# Mutations in a nanobody designed against an archaeal acetyltransferase

The target was an acetyltransferase from Archaeoglobaceae, annotated as including an N-acetylase of ribosomal protein.

Target sequence: MFSLEEITIRKASLEDYTEEKYEFIYNWMSQVADYLYFTPKRERMEKDRIRFLASLESNLTVVAVTNDGKVVGQCQLFKSDSPKLSHVAKVGIAVAPSYWRKGIGTALLRKIEEIAKSEGIIKIEAEVIAPNTAALNLFKKNGYHQEGRRLKKFNFKGSLVDEIEFGKFL

Starting nanobody (VHH), numbered sequentially along the chain: QVQLVESGGGLVQAGGSLRLSCAASGITFEYSTMAWYRQDPGKQRALVARIGVYGKTKYDDSVKGRFTISRDNAKNTVHLQMNSLKPEDTAVYYCNARDLLKAKQYWGQGTQVTVSS

Predicted complex (target, then binder):
């Protein structure tokens, strides 16, 4: 059983996403791919790594890192180009399945919310498909309130499912 | 080995122009974010301008409209065109490269820009 003393929650750096470390992330993301809008494909792995590394320049990113340098969770904020939406960001979060139920998701959210507030973000939004009960509970537990539901938006294993829309004011 | 070599600094009167250049070797230039930072005595380096792999730029508010960053992937160079220079632009300017393929960051040695009244 892991403790949070073995996991560091901090801003991401370039060195977190070397080829070997990113392959580790890509592999555990494949284990939860049915719940993600992103579908890992081995032939795209290096291209996806480069795009993700480039995204660090504009997207606030927080990682959960083991003592041996493996990223076992990550959380990223996405902002619109519109100045009318400059106060809002959407959050994406994923935790390696073998590290679930250890408080890592909550720790990632708390850290990214703290930094986002200091950078002038007023509201964080999250989109979660209805079958993803772990993510639904994570957001509810962390003070996010349901703001909407988009019917049959997501194809989950061949069935159309709803998307739950959350919001939290910082 | 990685080298970032700045050039184009010097002494210039207020209102004048300088063009800084940074020649890069040993990095994956087409997959690097390139930037110019400045350092004032006793302070941390601060971003002046950045240009991404796909050409998207970002500028510090104090230089917008006066400075232009550009890159030439064929020559492995990045440039900072500095127009309408002010005495407060005086600083050491550093070339910076974030090589996304290698997941590493590199710095040049710096070039002095001095703007006299």
């Amino acid at each position: 059983m892991f403790s949070l003393e073995e996991i560091t929650i901090r801003k991401a750096s370039l060195e977190d996403y070397t080829e070997e470390k990113y392959e580790f992330i890509y592999n555990w993301m494949s284990q939860v791919a049915d719940y993600l809008y992103f579908t890992p494909k081995r032939e795209r792995m290096e291209k996806d790594r480069i795009r993700f590394l480039a995204s660090l320049e504009s997207n606030l990113t927080v990682v959960a890192v083991t003592n041996d340098g493996k990223v076992v969770g990550q959380c990223q904020l996405f902002k619109s180009d519109s100045p009318k939406l400059s106060h809002v960001a959407k959050v994406g979060i994923a935790v390696a399945p073998s590290y679930w139920r250890k408080g890592i998701g909550t720790a990632l959210l708390r850290k990214i919310e703290e930094i986002a507030k200091s950078e002038g973000i007023i509201k964080i939004e999250a989109e979660v498909i209805a079958p993803n009960t772990a993510a639904l509970n994570l957001f509810k537990k962390n003070g996010y309130h349901q703001e909407g539901r988009r019917l049959k938006k997501f194809n989950f294993k061949g069935s159309l499912v709803d998307e739950i829309e959350f919001g939290k004011f910082l | 080995q990685v080298q970032l070599v700045e050039s184009g600094g010097g002494l210039v009167q207020a209102g004048g122009s300088l063009r800084l250049s940074c020649a890069a070797s040993g990095i994956t230039f087409e997959y690097s974010t390139m930037a110019w930072y400045r350092q004032d005595p006793g302070k941390q380096r601060a971003l002046v301008a950045r240009i991404g792999v796909y050409g998207k730029t970002k500028y510090d508010d104090s230089v917008k409209g006066r400075f232009t960053i550009s890159r030439d992937n064929a020559k492995n160079t990045v440039h900072l065109q500095m127009n309408s220079l002010k005495p407060e632009d005086t600083a050491v300017y550093y070339c910076n490269a974030r090589d996304l393929l290698k997941a590493k960051q590199y710095w040049g040695q710096g070039t002095q820009v001095t703007v006299s009244s």

All structures and changes in binding described here came from computation, and none was measured.

## R50S

The first candidate carried R50S in the nanobody's CDR2 and was predicted to bind more weakly than the starting design. A long, positively charged side chain gave way to a short, neutral one. Neither sequence could be placed reliably on the target, so no particular contact could be blamed. The starting design remained the current lead.

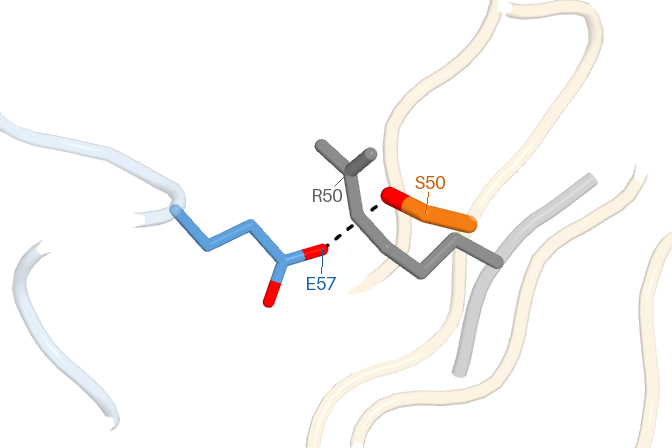
R50S near target E57, with the old side chain in gray, the new one in orange and target residues in blue. The close-ups each come from a single predicted structure, whose polar contacts are dashed; a bond that most other predictions lack is treated as absent in the text.

## L100V and K104L

The CDR3 mutations L100V and K104L were together computed to be unfavorable. One shortened a hydrophobic side chain, and the other replaced a positive charge with a nonpolar group. The binding geometry was uncertain both before and after, leaving the result unexplained, and neither mutation was kept.

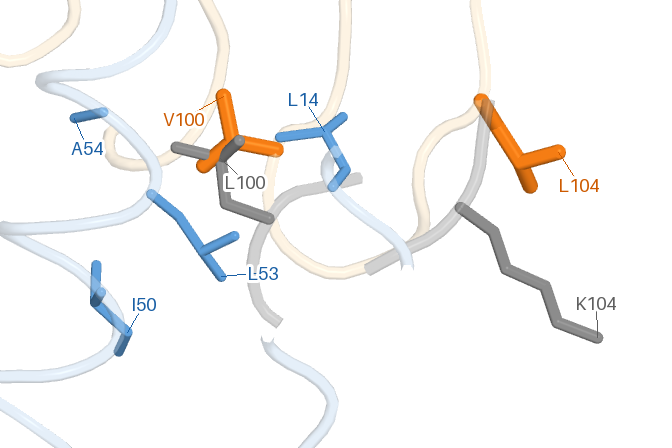
L100V and K104L, shown with target L14, I50, L53 and A54.

## R98V and L100Y

With R98V and L100Y, also in CDR3, the modelled interface deteriorated. This candidate exchanged an arginine for a small branched residue and a leucine for a bulky aromatic one. It too lacked a dependable position on the target, so neither mutation could be singled out, and both were dropped.

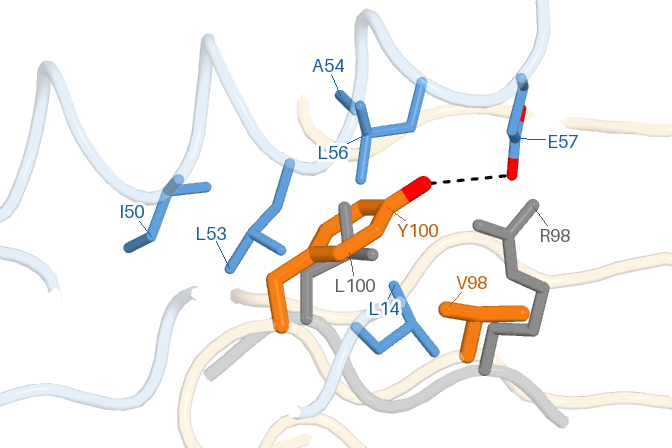
R98V and L100Y beside target L14, I50, L53, A54, L56 and E57.

## L100N

On its own, L100N was predicted to diminish binding. Asparagine is close to leucine in size but ends in a polar amide, so the result hinted at a preference for a nonpolar side chain. With no trustworthy model of either complex, that inference was tentative. The leucine stayed.

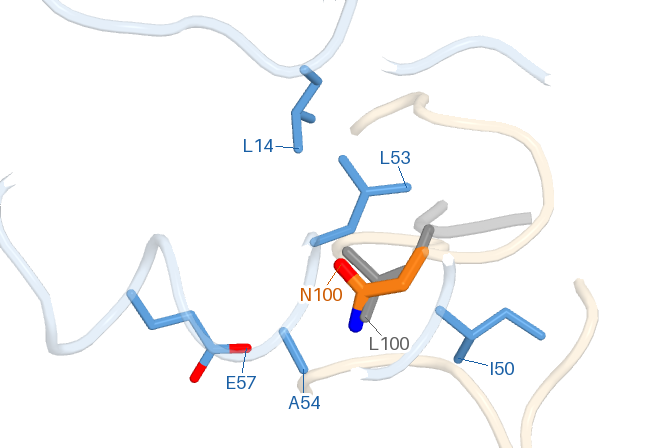
L100N with target L14, I50, L53, A54 and E57.

## L100E and L101M

Combining L100E with L101M was predicted to be damaging. The pair put a negative charge and a flexible, sulfur-containing side chain in place of adjacent CDR3 leucines. How the nanobody sat on the target was still unresolved, so contacts offered no explanation. The starting design was still the current lead.

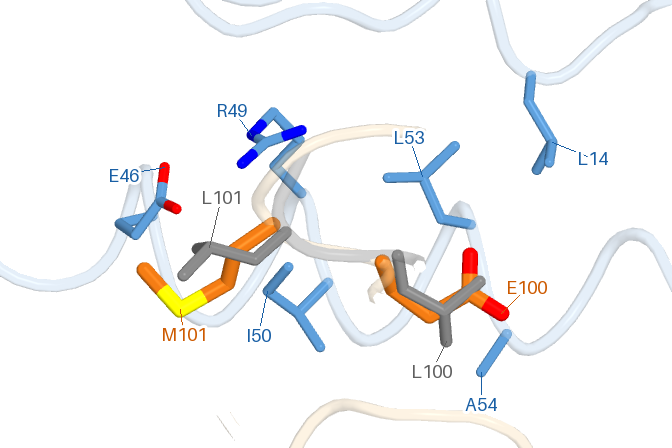
L100E and L101M alongside target L14, E46, R49, I50, L53 and A54.

## Y31D and R98L

The modelled interface improved when Y31D in CDR1 was paired with R98L in CDR3. The nanobody now adopted a well-defined position, in which its L98 rested against the target's helical L14 and its D31 just grazed target I50. Leucine is a natural partner for another leucine, since both shed water when they meet, although the benefit could not be divided between the mutations. This candidate became the current lead.

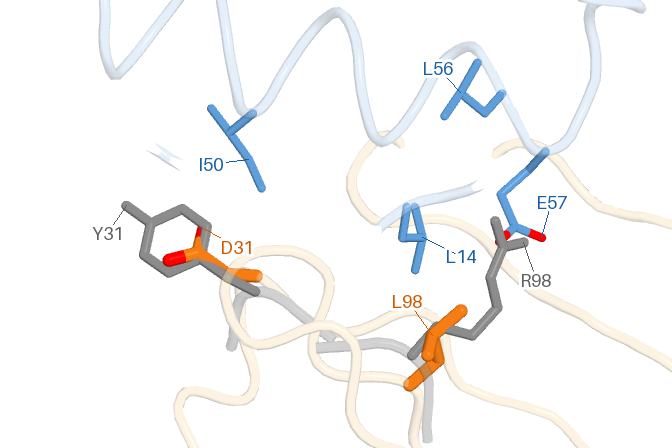
Y31D and R98L, shown with target L14, I50, L56 and E57.

## T33A and Y54L

T33A in CDR1 and Y54L in CDR2 yielded a candidate predicted to bind much more weakly. In the current lead, the nanobody's T33 lay against target E57, and its Y54 covered target R51 and A54. After mutation, the complex no longer had a reliable arrangement. Losing the threonine hydroxyl, the broad tyrosine ring or both may have removed support that held the nanobody in place. Both original residues were retained.

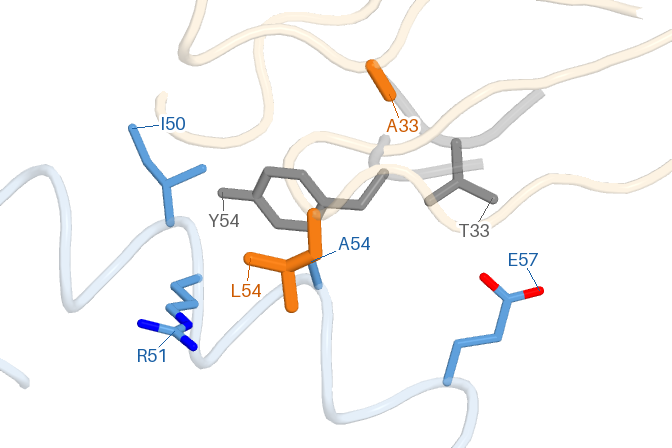
T33A and Y54L near target I50, R51, A54 and E57.

## A103I

A103I, in CDR3, was predicted to boost binding substantially. The alanine had touched target L14 and E15, whereas isoleucine kept L14 and, in place of E15, reached the loop residue T18 and the helical L53. The larger side chain probably filled a mostly nonpolar space that a methyl group could not span.

Other contacts shifted as well. The nanobody's L101 settled against target E46, its L100 left target L14, and its R50 lost a hydrogen bond to the backbone of target E57. The mutation was carried forward in the current lead.

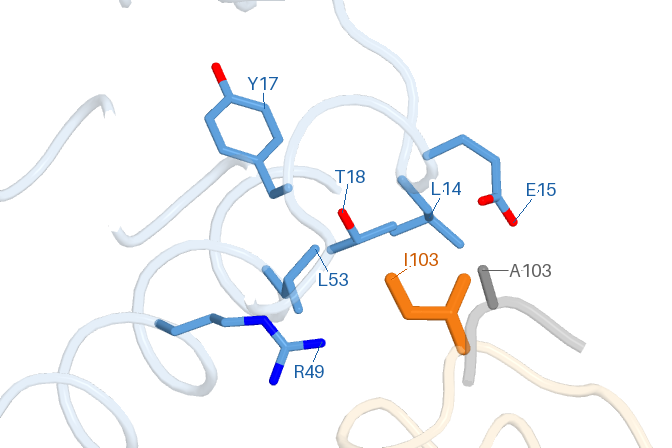
A103I among target L14, E15, Y17, T18, R49 and L53.

## R50Y and L100M

Together, R50Y and L100M were computed to be highly unfavorable. The nanobody's R50 had only brushed target E57, but its L100 had nestled against target I50, L53 and A54. The mutant could not be positioned with any certainty. Methionine may have fitted that hydrophobic surface less well, or tyrosine may have been a poor substitute for a positive charge near the glutamate. The pair was discarded.

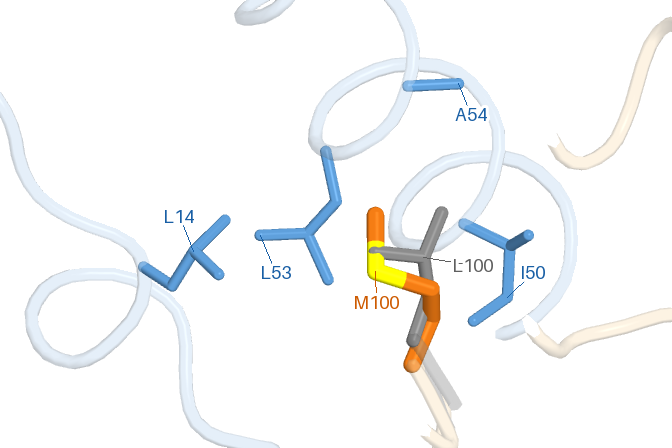
L100M with target L14, I50, L53 and A54.

## Y54H

The modelled interface deteriorated with Y54H. The nanobody's tyrosine had lain across target R51 and A54, while histidine made only glancing contact with R51. A tyrosine ring offers a broad face to the long side chain of arginine, and the smaller, more polar imidazole apparently could not provide the same coverage. Y54 was kept.

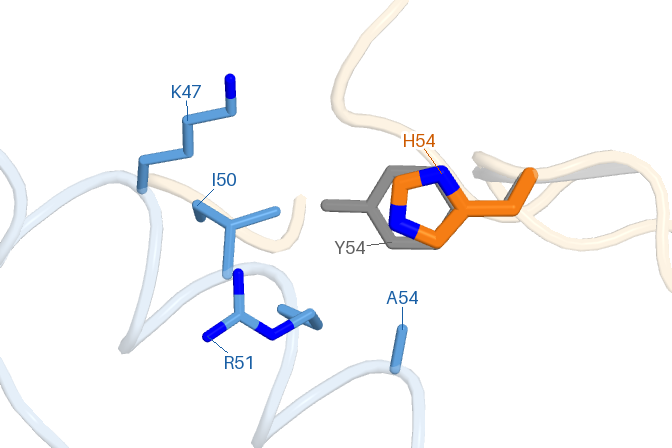
Y54H beside target K47, I50, R51 and A54.

## L101P

L101P was predicted to be advantageous. The leucine in CDR3 had contacted target E46 and I50 while its backbone formed a hydrogen bond with target R49. Proline preserved that bond and the contact with I50 but gave up E46, and the nanobody's Y54 also lost touch with target A54. The contacts alone therefore did not explain the gain. One possibility is that proline, which restricts backbone rotation, steadied the loop in a shape suited to binding. The candidate took over as the current lead.

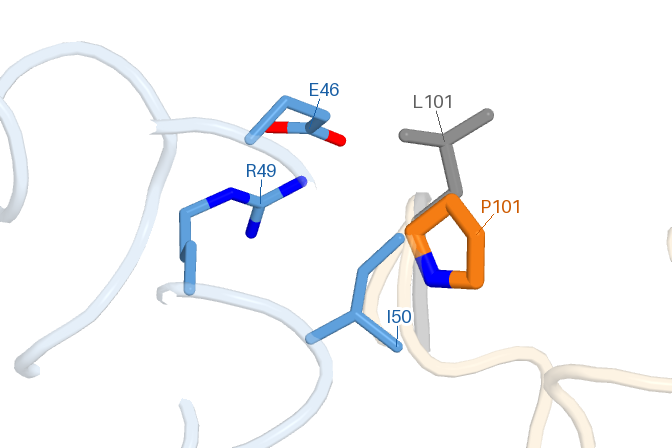
L101P next to target E46, R49 and I50.

## Y54S and L100I

A candidate bearing Y54S and L100I was predicted to bind far more weakly. Serine made no lasting contact where the nanobody's tyrosine had rested on target R51. Isoleucine, by contrast, still met target I50, L53 and A54, as leucine had. The missing ring was the more visible cause and agreed with the histidine result, but a cost from isoleucine's different branching could not be excluded. Neither mutation was adopted.

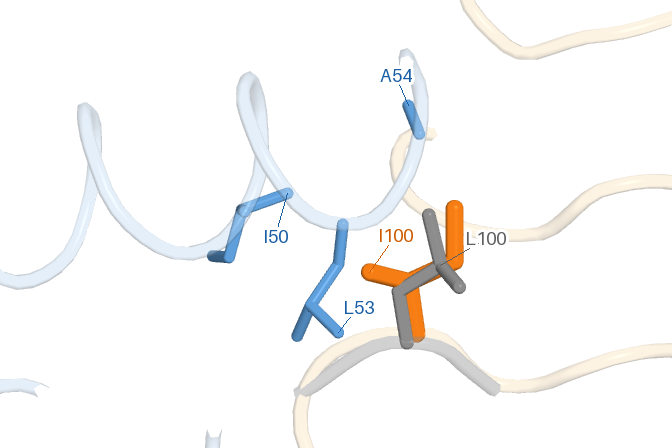
L100I, shown with target I50, L53 and A54.

## Q105K

Q105K was predicted to be tolerated, leaving binding essentially unchanged. Neither glutamine nor lysine at this CDR3 position engaged the target consistently, so the added charge presumably had no partner to attract or repel. The current lead kept its glutamine.

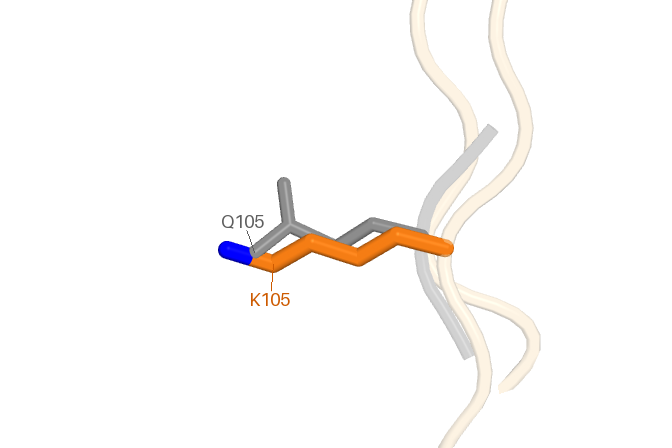
Q105K, with no target residue close enough to be drawn.

## L100V

Introduced alone into the current lead, L100V was predicted to be severely damaging. The leucine had spanned target I50, L53 and A54, but valine reached only L53. In CDR2, the nanobody's Y54 also came away from target R51, and its K56 lost a salt bridge with the target's loop residue D81. Hydrophobicity was evidently not enough: the reach of leucine seemed to help seat the neighboring loop as well. L100 was retained.

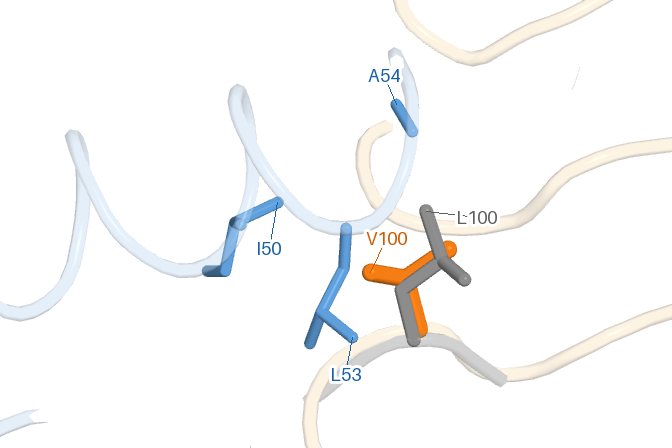
L100V facing target I50, L53 and A54.

## V53I

With V53I in CDR2, the nanobody was predicted to bind more tightly. Valine had scarcely reached target A54, whereas isoleucine packed against it. The extra carbon probably closed a small gap over the alanine while preserving valine's branching near the backbone. This mutation joined the current lead.

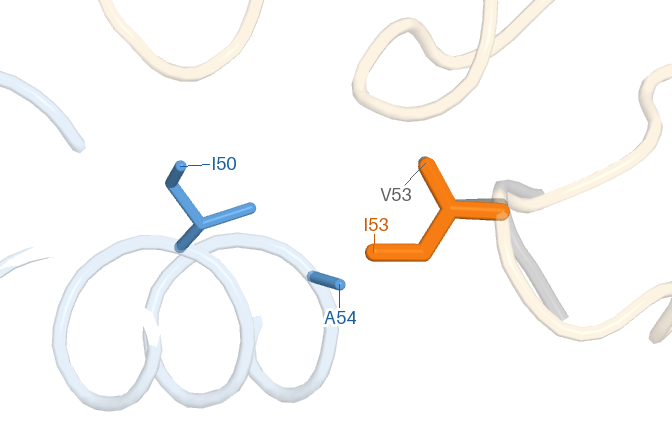
V53I near target I50 and A54.

## L98A and L100I

The modelled interface deteriorated sharply with L98A and L100I. Alanine at nanobody position 98 lost the leucine's contact with target L14, while I100 again preserved those with target I50, L53 and A54. Around target E57, the nanobody's R50 gained packing and a salt bridge, but its T33 lost both packing and a hydrogen bond.

The new ion pair evidently did not offset the losses. Uncovering target L14 was a plausible cause, although L100I was never tested alone and may have contributed. Both mutations were rejected.

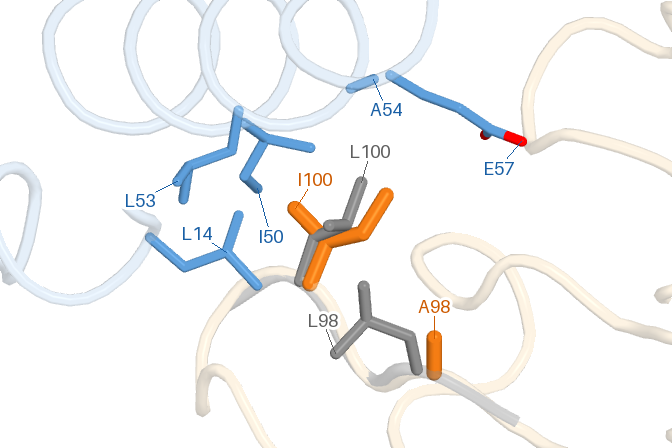
L98A and L100I with target L14, I50, L53, A54 and E57.

## The resulting design

The best design overall was the V53I candidate, which combined Y31D, V53I, R98L, L101P and A103I. It had a confidently modelled interface and was predicted to bind far more tightly than the starting nanobody.

Final sequence: QVQLVESGGGLVQAGGSLRLSCAASGITFEDSTMAWYRQDPGKQRALVARIGIYGKTKYDDSVKGRFTISRDNAKNTVHLQMNSLKPEDTAVYYCNALDLPKIKQYWGQGTQVTVSS

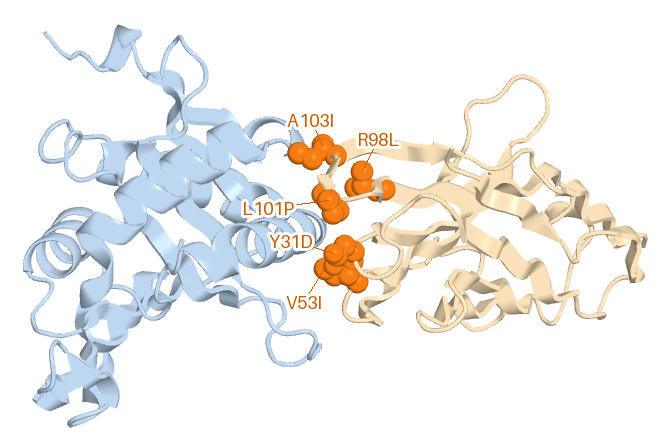
The whole final complex, with the target in pale blue, the nanobody in pale orange and the side chains that differ from the start as orange spheres.

## What the target wants from a binder

The predictions favored close hydrophobic packing from CDR3 onto a helical surface formed by target L14, I50, L53 and A54. Nanobody position 100 was best served by leucine, which spanned target I50, L53 and A54. Position 103 favored isoleucine over alanine, bridging target L14, T18 and L53. Leucine at 98 covered target L14, though it was only assessed alongside other mutations. Proline suited position 101, where it touched target I50 and kept the backbone hydrogen bond to target R49.

Around this core, the models favored isoleucine at nanobody position 53 against target A54 and tyrosine at 54 against target R51. The nanobody's T33 hydrogen-bonded to target E57, its K56 paired with target D81, and its D31 lay against target I50, although the separate value of each was not established. Position 105 accepted lysine without benefit.

The predictions argued most clearly against shortening nanobody L100 or replacing the ring of Y54 with a smaller one. With less certainty, they also disfavored a polar residue at 100, alanine at 98 and the removal of R50. Overall, they favored nonpolar side chains long enough to reach the target's helices, with the surrounding polar contacts left intact.